# A nanobody against a helix-turn-helix protein from Dialister micraerophilus

The starting design was a 117-residue nanobody, set against helices and adjoining loops of a DNA-binding helix-turn-helix protein from Dialister micraerophilus. All structures and binding outcomes here were computed, and none has been checked by experiment.

Target sequence, possibly one domain of the protein: MNKKSISVEKTDAVEYMRSFLTEEEKTVLDFQTKLICQFIEARKKQGISQRKLAELTEMKQPSIAKIEKEVTCPQINTLIKLLLPLGKTLAVVPIEK

Starting nanobody: QVQLVESGGGLVQAGGSLRLSCAASGIDGVVALMAWYRQDPGKQRALVARIAIAGGTRYDDSVKGRFTISRDNAKNTVHLQMNSLKPEDTAVYYCNAFVVPGNAEYWGQGTQVTVSS

In silico complex, binder last:
Amino acid sequence: MNKKSISVEKTDAVEYMRSFLTEEEKTVLDFQTKLICQFIEARKKQGISQRKLAELTEMKQPSIAKIEKEVTCPQINTLIKLLLPLGKTLAVVPIEK
Amino acid sequence: QVQLVESGGGLVQAGGSLRLSCAASGIDGVVALMAWYRQDPGKQRALVARIAIAGGTRYDDSVKGRFTISRDNAKNTVHLQMNSLKPEDTAVYYCNAFVVPGNAEYWGQGTQVTVSS
Repeated sequence: MNKKSISVEKTDAVEYMRSFLTEEEKTVLDFQTKLICQFIEARKKQGISQRKLAELTEMKQPSIAKIEKEVTCPQINTLIKLLLPLGKTLAVVPIEK
Repeated sequence: QVQLVESGGGLVQAGGSLRLSCAASGIDGVVALMAWYRQDPGKQRALVARIAIAGGTRYDDSVKGRFTISRDNAKNTVHLQMNSLKPEDTAVYYCNAFVVPGNAEYWGQGTQVTVSS
């Protein structure tokens, strides 16, 4: 019988998927990931669970979980709803790197 | 010191209207959620309506269509417009606020609403 542990390297899968993207698409995807990471960091830093944030926003907890796993790309209005109770907002800033 | 001050309660005839108001002061942070609860004698406080900072609302089924919750984020003030009042709406109504950071919950002292038949 099979004794191997099944392990999938996320880095290898990510690099394969990225090989099909234009440079513009990579830039957009990297920004989206950075923004979601910043949102997750803000939520965790304040000690607020996904379930509690769902209560604070009148959103469904599975919807928040999907956004944080990057299964769905949230609209700007959805991001603002999530960020406002955390005391955060969105802004247009200069490109620096 | 955080303070929640309710106003607008009182005595009203059935079918009438009242507007409850609650102002939160001394807040260090964001008032993520504001709500109205009611308490009947010998019972736990029950949610009547709540409103998130971004505008999402939730109502108890018994008040849907009759009560409207609203908030003024600039003033940290929440309102409850109570229309088509019934004698069963008689209770002490409490303002409630959830503040971030700190994840602290605050309560007002309550305002009496009495609906006579």

Residues are numbered sequentially along each chain, without an antibody numbering scheme. The nanobody's Ala32, Leu33 and Phe98 gathered around target Leu56, while its Val30, Ala32 and Ile53 covered target Pro85. From CDR2, Arg50 formed salt bridges with target Glu55 and Glu58, and Arg58 also paired with Glu58. From CDR3, Val100 rested on target Ile48, and Asn103 hydrogen-bonded to the backbone of target Gln46. Each trial began from the best design so far, called the parent sequence.

## CDR1 and CDR2 along the target's Leu56, Glu58 and Pro85

In the first trial, with proline in place of Ala32 in CDR1 and glycine in place of Ala52 in CDR2, the predicted interaction was severely undermined. Ala32 had touched target Leu56 and Pro85, and Ala52 had lain against target Thr57, but the variant could not be placed reliably. Proline restricts a backbone and glycine loosens it, so either might have disturbed the loops.

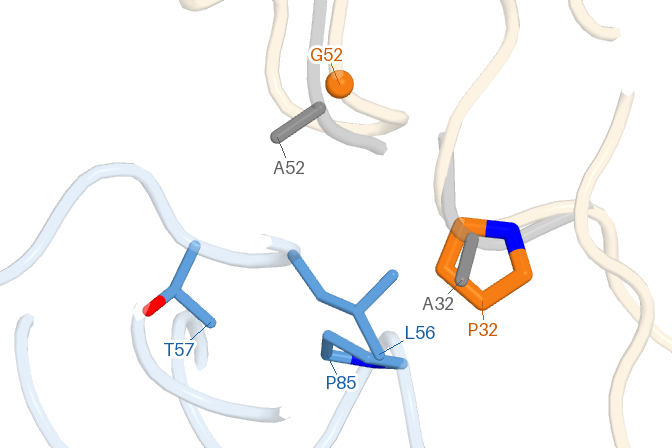
Proline in place of Ala32 and glycine in place of Ala52, with old side chains gray, new ones orange, and target Leu56, Thr57 and Pro85 blue. In every panel, a dashed line is a polar contact in that particular model; some don't hold up in repeat predictions, and the text doesn't count them.

Next, take leucine in place of Gly56 in CDR2. It badly hurt predicted binding. The glycine had only grazed target Glu58, and with leucine no convincing complex emerged. There may have been too little room for a side chain, or the loop may have needed backbone angles that favor glycine.

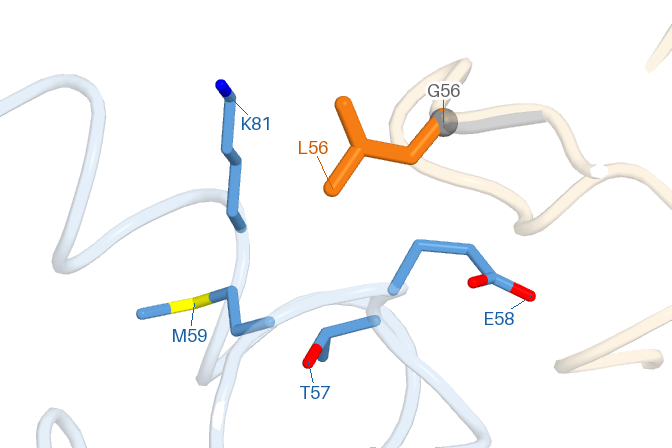
Leucine in place of Gly56, laid onto the parent's pose, near target Thr57, Glu58, Met59 and Lys81.

For the variant with proline in place of Val30 and phenylalanine in place of Gly56, predicted affinity fell sharply. Val30 had rested on target Pro85 and Gly56 had skirted target Glu58, but the variant had no dependable binding position. Bulk at binder position 56 was again a suspect, though the CDR1 proline could also have contributed.

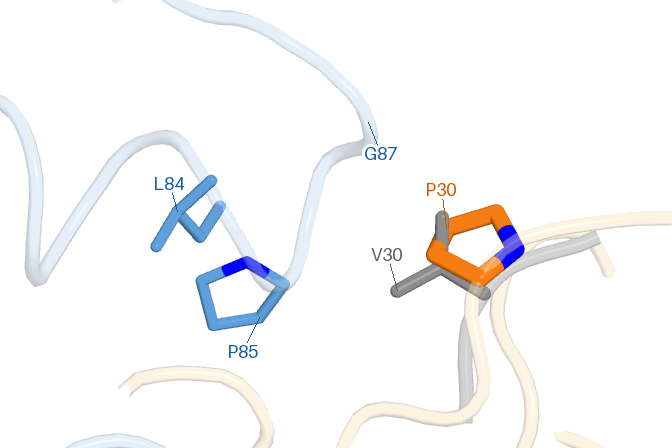
Proline in place of Val30, beside target Leu84, Pro85 and Gly87.

## Nonpolar contacts at the target's Ile48, Leu56 and Lys81

Due to tyrosine in place of Val100 in CDR3, the modelled interaction was greatly weakened. Valine had fitted against target Ile48, whereas the tyrosine variant found no credible fit. The large ring was probably more than this spot could accommodate.

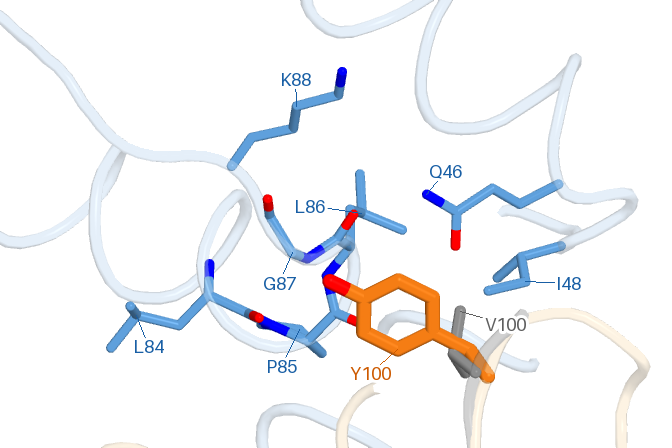
Tyrosine in place of Val100, laid onto the parent's pose, near target Gln46, Ile48 and Leu84 through Lys88.

Now consider glutamine in place of Leu33 together with glycine in place of Ala52. The pair helped predicted binding and entered the parent sequence. Gln33 kept leucine's contact with target Leu56, while Gly52 gave up alanine's contact with target Thr57 and only brushed Leu56. Elsewhere, binder Val30 settled against target Gly87, Arg50 against target Glu55, and Val100 against target Leu86.

The nanobody seemed to have seated itself more closely, though neither replacement could be credited alone. Since Gly52 was acceptable here, Pro32 became the likelier cause of the first trial's result.

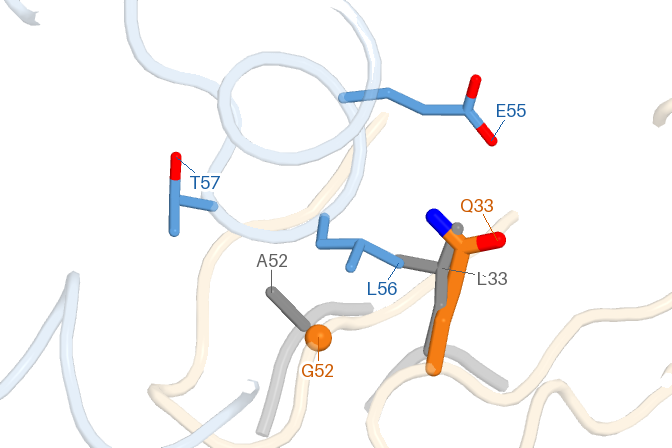
Glutamine in place of Leu33 and glycine in place of Ala52, with target Glu55, Leu56 and Thr57.

With methionine in place of Ala54 in CDR2, the variant's predicted affinity dropped steeply. Alanine's methyl group had sat against target Lys81, and the methionine variant could not be positioned with confidence. A long side chain may have held apart surfaces that needed to meet closely.

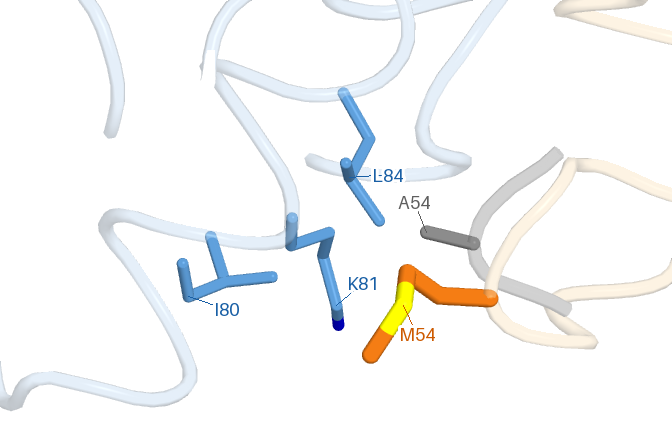
Methionine in place of Ala54, near target Ile80, Lys81 and Leu84.

Owing to leucine in place of Phe98 in CDR3, the computed interaction was much weaker. The ring had spanned target Lys52 and Leu56, and without it there was no trustworthy model of the complex. Leucine is also hydrophobic, so the ring's breadth and flat face probably mattered for covering those side chains.

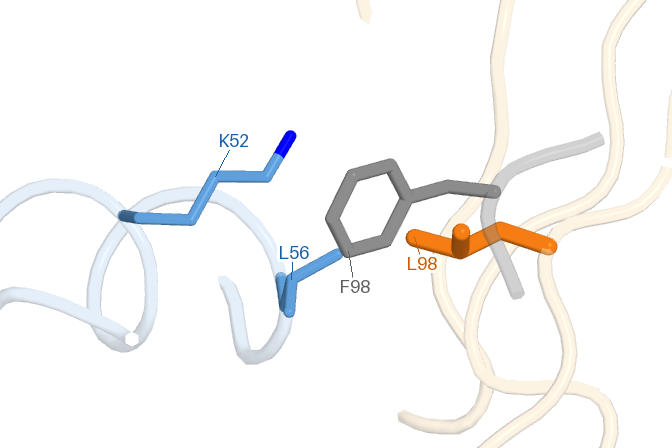
Leucine in place of Phe98, with target Lys52 and Leu56.

Back in CDR2, take leucine in place of Ala54. It greatly hurt predicted binding. Where alanine had met target Lys81, leucine left the whole arrangement uncertain. Both a flexible and a branched hydrophobic side chain had now fared poorly here, suggesting a limit on size.

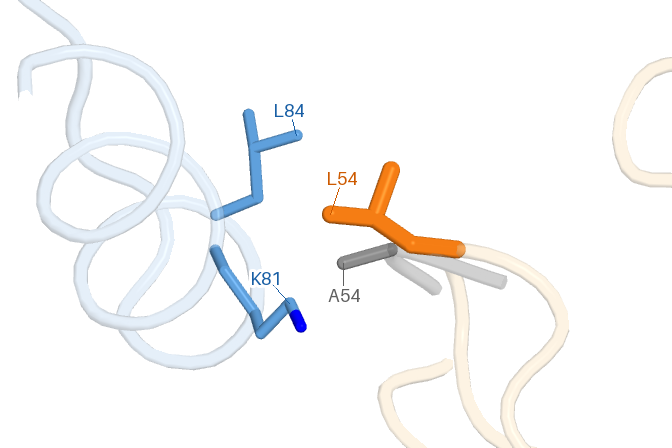
Leucine in place of Ala54, beside target Lys81 and Leu84.

For asparagine in place of Gln33 in CDR1, predicted affinity decreased. The shorter amide still reached target Leu56, but binder Asn103 lost a hydrogen bond that it had made to the backbone of target Gly47 in the parent. Glutamine's extra methylene may have given a better fit, although the local contacts did not show why.

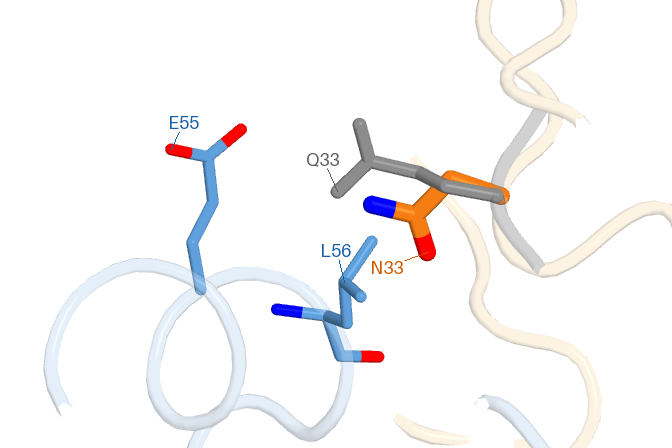
Asparagine in place of Gln33, with target Glu55 and Leu56.

## The edge of CDR2

With tyrosine in place of the binder's Thr57, the predicted interaction was reinforced, and Tyr57 joined the parent sequence. Old and new side chains alike made only glancing contact with target Glu58, so the contacts did not explain the gain. The bond from binder Asn103 to target Gly47 disappeared here too, making its loss a doubtful explanation for the preceding trial.

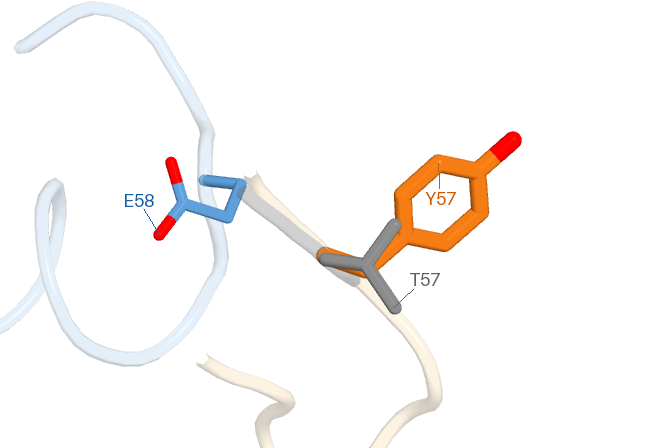
Tyrosine in place of binder Thr57, near target Glu58.

## CDR3 between the target's Gln46 and Pro85

Let's turn to leucine in place of Asn103. It did serious harm to predicted binding. Leucine lay against target Ile48 and Lys52, but the hydrogen bond to the backbone of target Gln46 was gone. Binder Phe98 also came off target Leu56 and Val100 off target Gln46, although Arg58 gained contact with target Glu58. The amide had probably held CDR3 in position in a way that nonpolar contact could not.

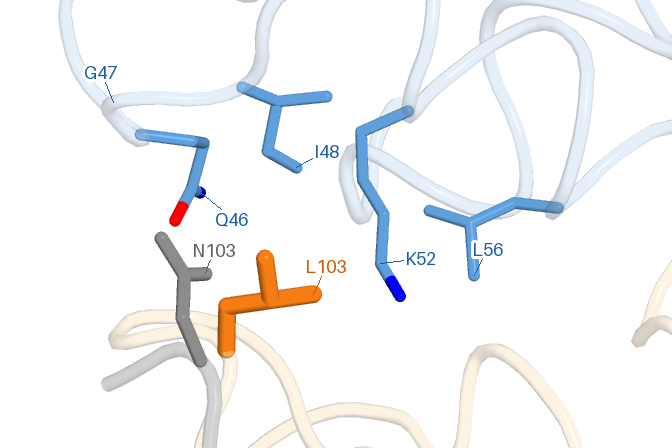
Leucine in place of Asn103, among target Gln46, Gly47, Ile48, Lys52 and Leu56.

The variant with serine in place of Pro101 had lower predicted affinity. Both residues scarcely reached target Gln46, but the neighboring binder Val100 lost its contact with target Leu86. Proline's rigid ring may have been helping indirectly, by shaping the loop.

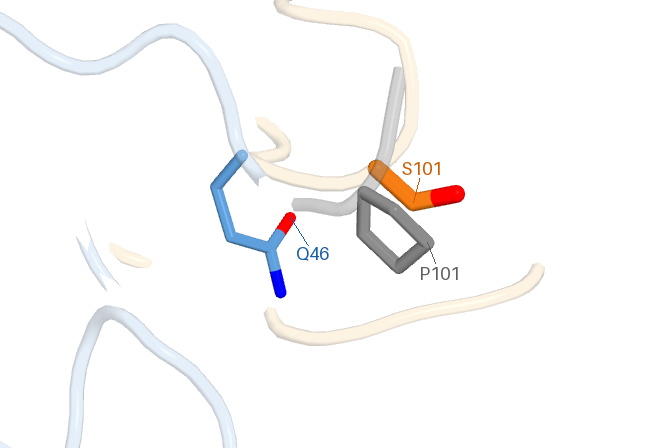
Serine in place of Pro101, beside target Gln46.

Due to threonine in place of Val100, the modelled interaction was strengthened, and the replacement was carried forward. Valine had by then been nestled against target Gln46, Ile48 and Leu86. Threonine instead hydrogen-bonded to the backbone of target Pro85, and binder Pro101 came to rest on target Gln46. Threonine has nearly valine's shape with a hydroxyl for one methyl, which plausibly let it satisfy a backbone carbonyl without tyrosine's bulk.

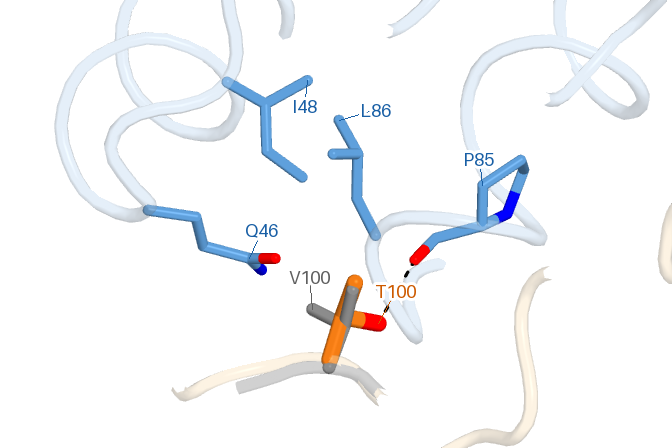
Threonine in place of Val100, with target Gln46, Ile48, Pro85 and Leu86.

Then consider serine in place of Thr100. It hurt predicted binding. Serine kept the bond to the backbone of target Pro85 and even added one to target Gln46, so hydrogen bonding alone did not account for the preference. Threonine's methyl group may have filled space or steadied the hydroxyl.

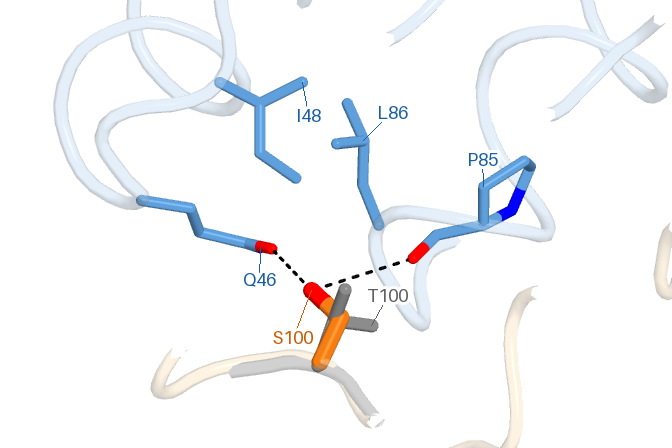
Serine in place of Thr100, with target Gln46, Ile48, Pro85 and Leu86.

## The flanks at the target's Glu58 and Gln46

With histidine in place of Tyr57, predicted affinity was roughly maintained, and the parent sequence kept tyrosine. Either ring only skimmed target Glu58. This CDR2 position apparently had no specific need for tyrosine's hydroxyl.

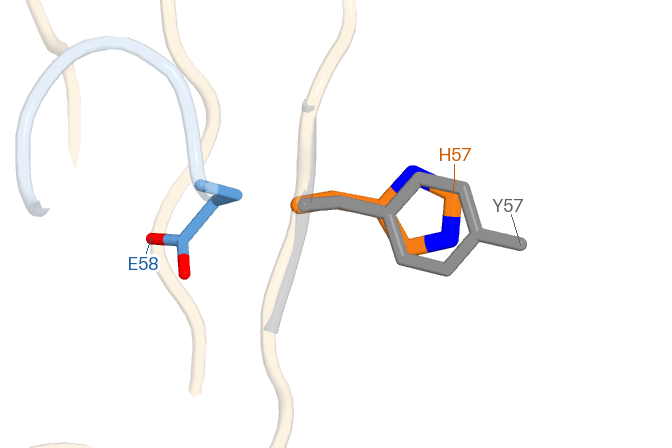
Histidine in place of Tyr57, near target Glu58.

With tryptophan in place of Tyr57 and valine in place of Pro101, the computed interaction was undermined. Tryptophan stayed at the fringe of target Glu58, as tyrosine had, while valine lost proline's contact with target Gln46 and found no lasting partner. Binder Val30 gained contact with target Pro85, and Thr100 with target Ile48, without making up the difference. Losing the proline was a plausible cause, but the tryptophan could not be excluded.

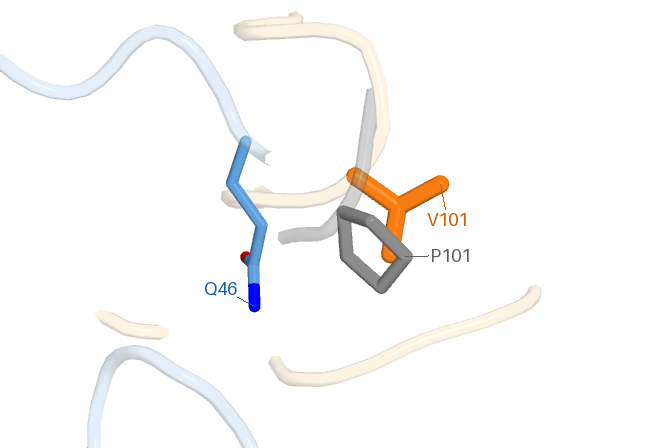
Valine in place of Pro101, beside target Gln46.

Let's return to serine in place of Pro101, this time next to Thr100. It again hurt predicted binding. Proline had lain against target Gln46, which serine hardly touched, and a new contact between binder Val30 and target Pro85 did not compensate. Proline was thus preferred to serine whether or not it met Gln46 closely, consistent with a role in loop shape.

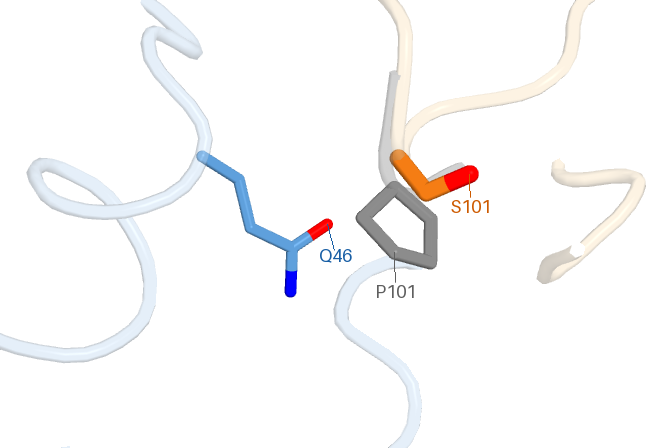
Serine in place of Pro101, with target Gln46.

For glycine in place of the binder's Arg58, predicted affinity decreased greatly. Arginine's salt bridge to target Glu58 vanished, and glycine made no consistent contact. Binder Arg50 also lost its bridge to Glu58, while gaining a hydrogen bond to the backbone of target Glu55, and binder Ala54 picked up target Thr57 and Leu84. Those gains apparently could not offset leaving Glu58 without its positive partners.

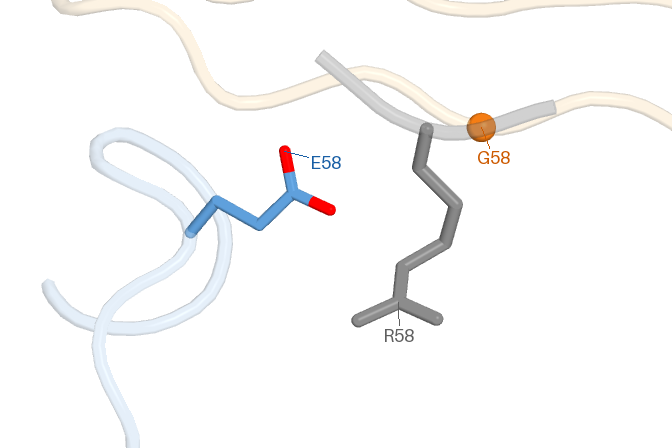
Glycine in place of binder Arg58, near target Glu58.

## The whole interface

The best design was the one made in the thirteenth trial, with glutamine in place of Leu33, glycine in place of Ala52, tyrosine in place of Thr57 and threonine in place of Val100. Its predicted binding was far better than the starting design's, though confidence in the modelled interface was only moderate.

Final nanobody: QVQLVESGGGLVQAGGSLRLSCAASGIDGVVAQMAWYRQDPGKQRALVARIGIAGGYRYDDSVKGRFTISRDNAKNTVHLQMNSLKPEDTAVYYCNAFVTPGNAEYWGQGTQVTVSS

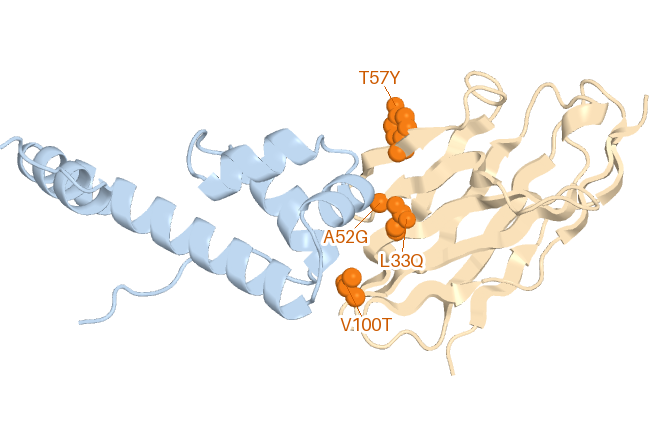
The final complex, with the target pale blue, the binder pale orange, and the side chains that differ from the start as orange spheres.

Against this target, the predictions favored a close-fitting nonpolar center with polar anchors on its flanks. In the center, the binder's aromatic Phe98 covered target Lys52 and Leu56, Ala32 and Ile53 covered target Pro85, and a small Ala54 met target Lys81. Gln33, introduced together with Gly52, also lay on target Leu56 and was preferred to asparagine. On one flank, the positive Arg50 and Arg58 paired with the target's acidic Glu55 and Glu58 patch, and tyrosine or histidine served about equally at binder position 57. On the other, Thr100 and Asn103 offered compact hydrogen-bonding side chains to the target backbone at Pro85 and Gln46, with a rigid Pro101 between them.

The predictions disfavored bulky side chains at binder positions 54, 56 and 100, trimming Thr100 to serine, and giving up the ring of Phe98 or Pro101, the amide of Asn103 or the charged side chain of Arg58. They also argued for caution with prolines in CDR1, though those were tried only alongside other replacements.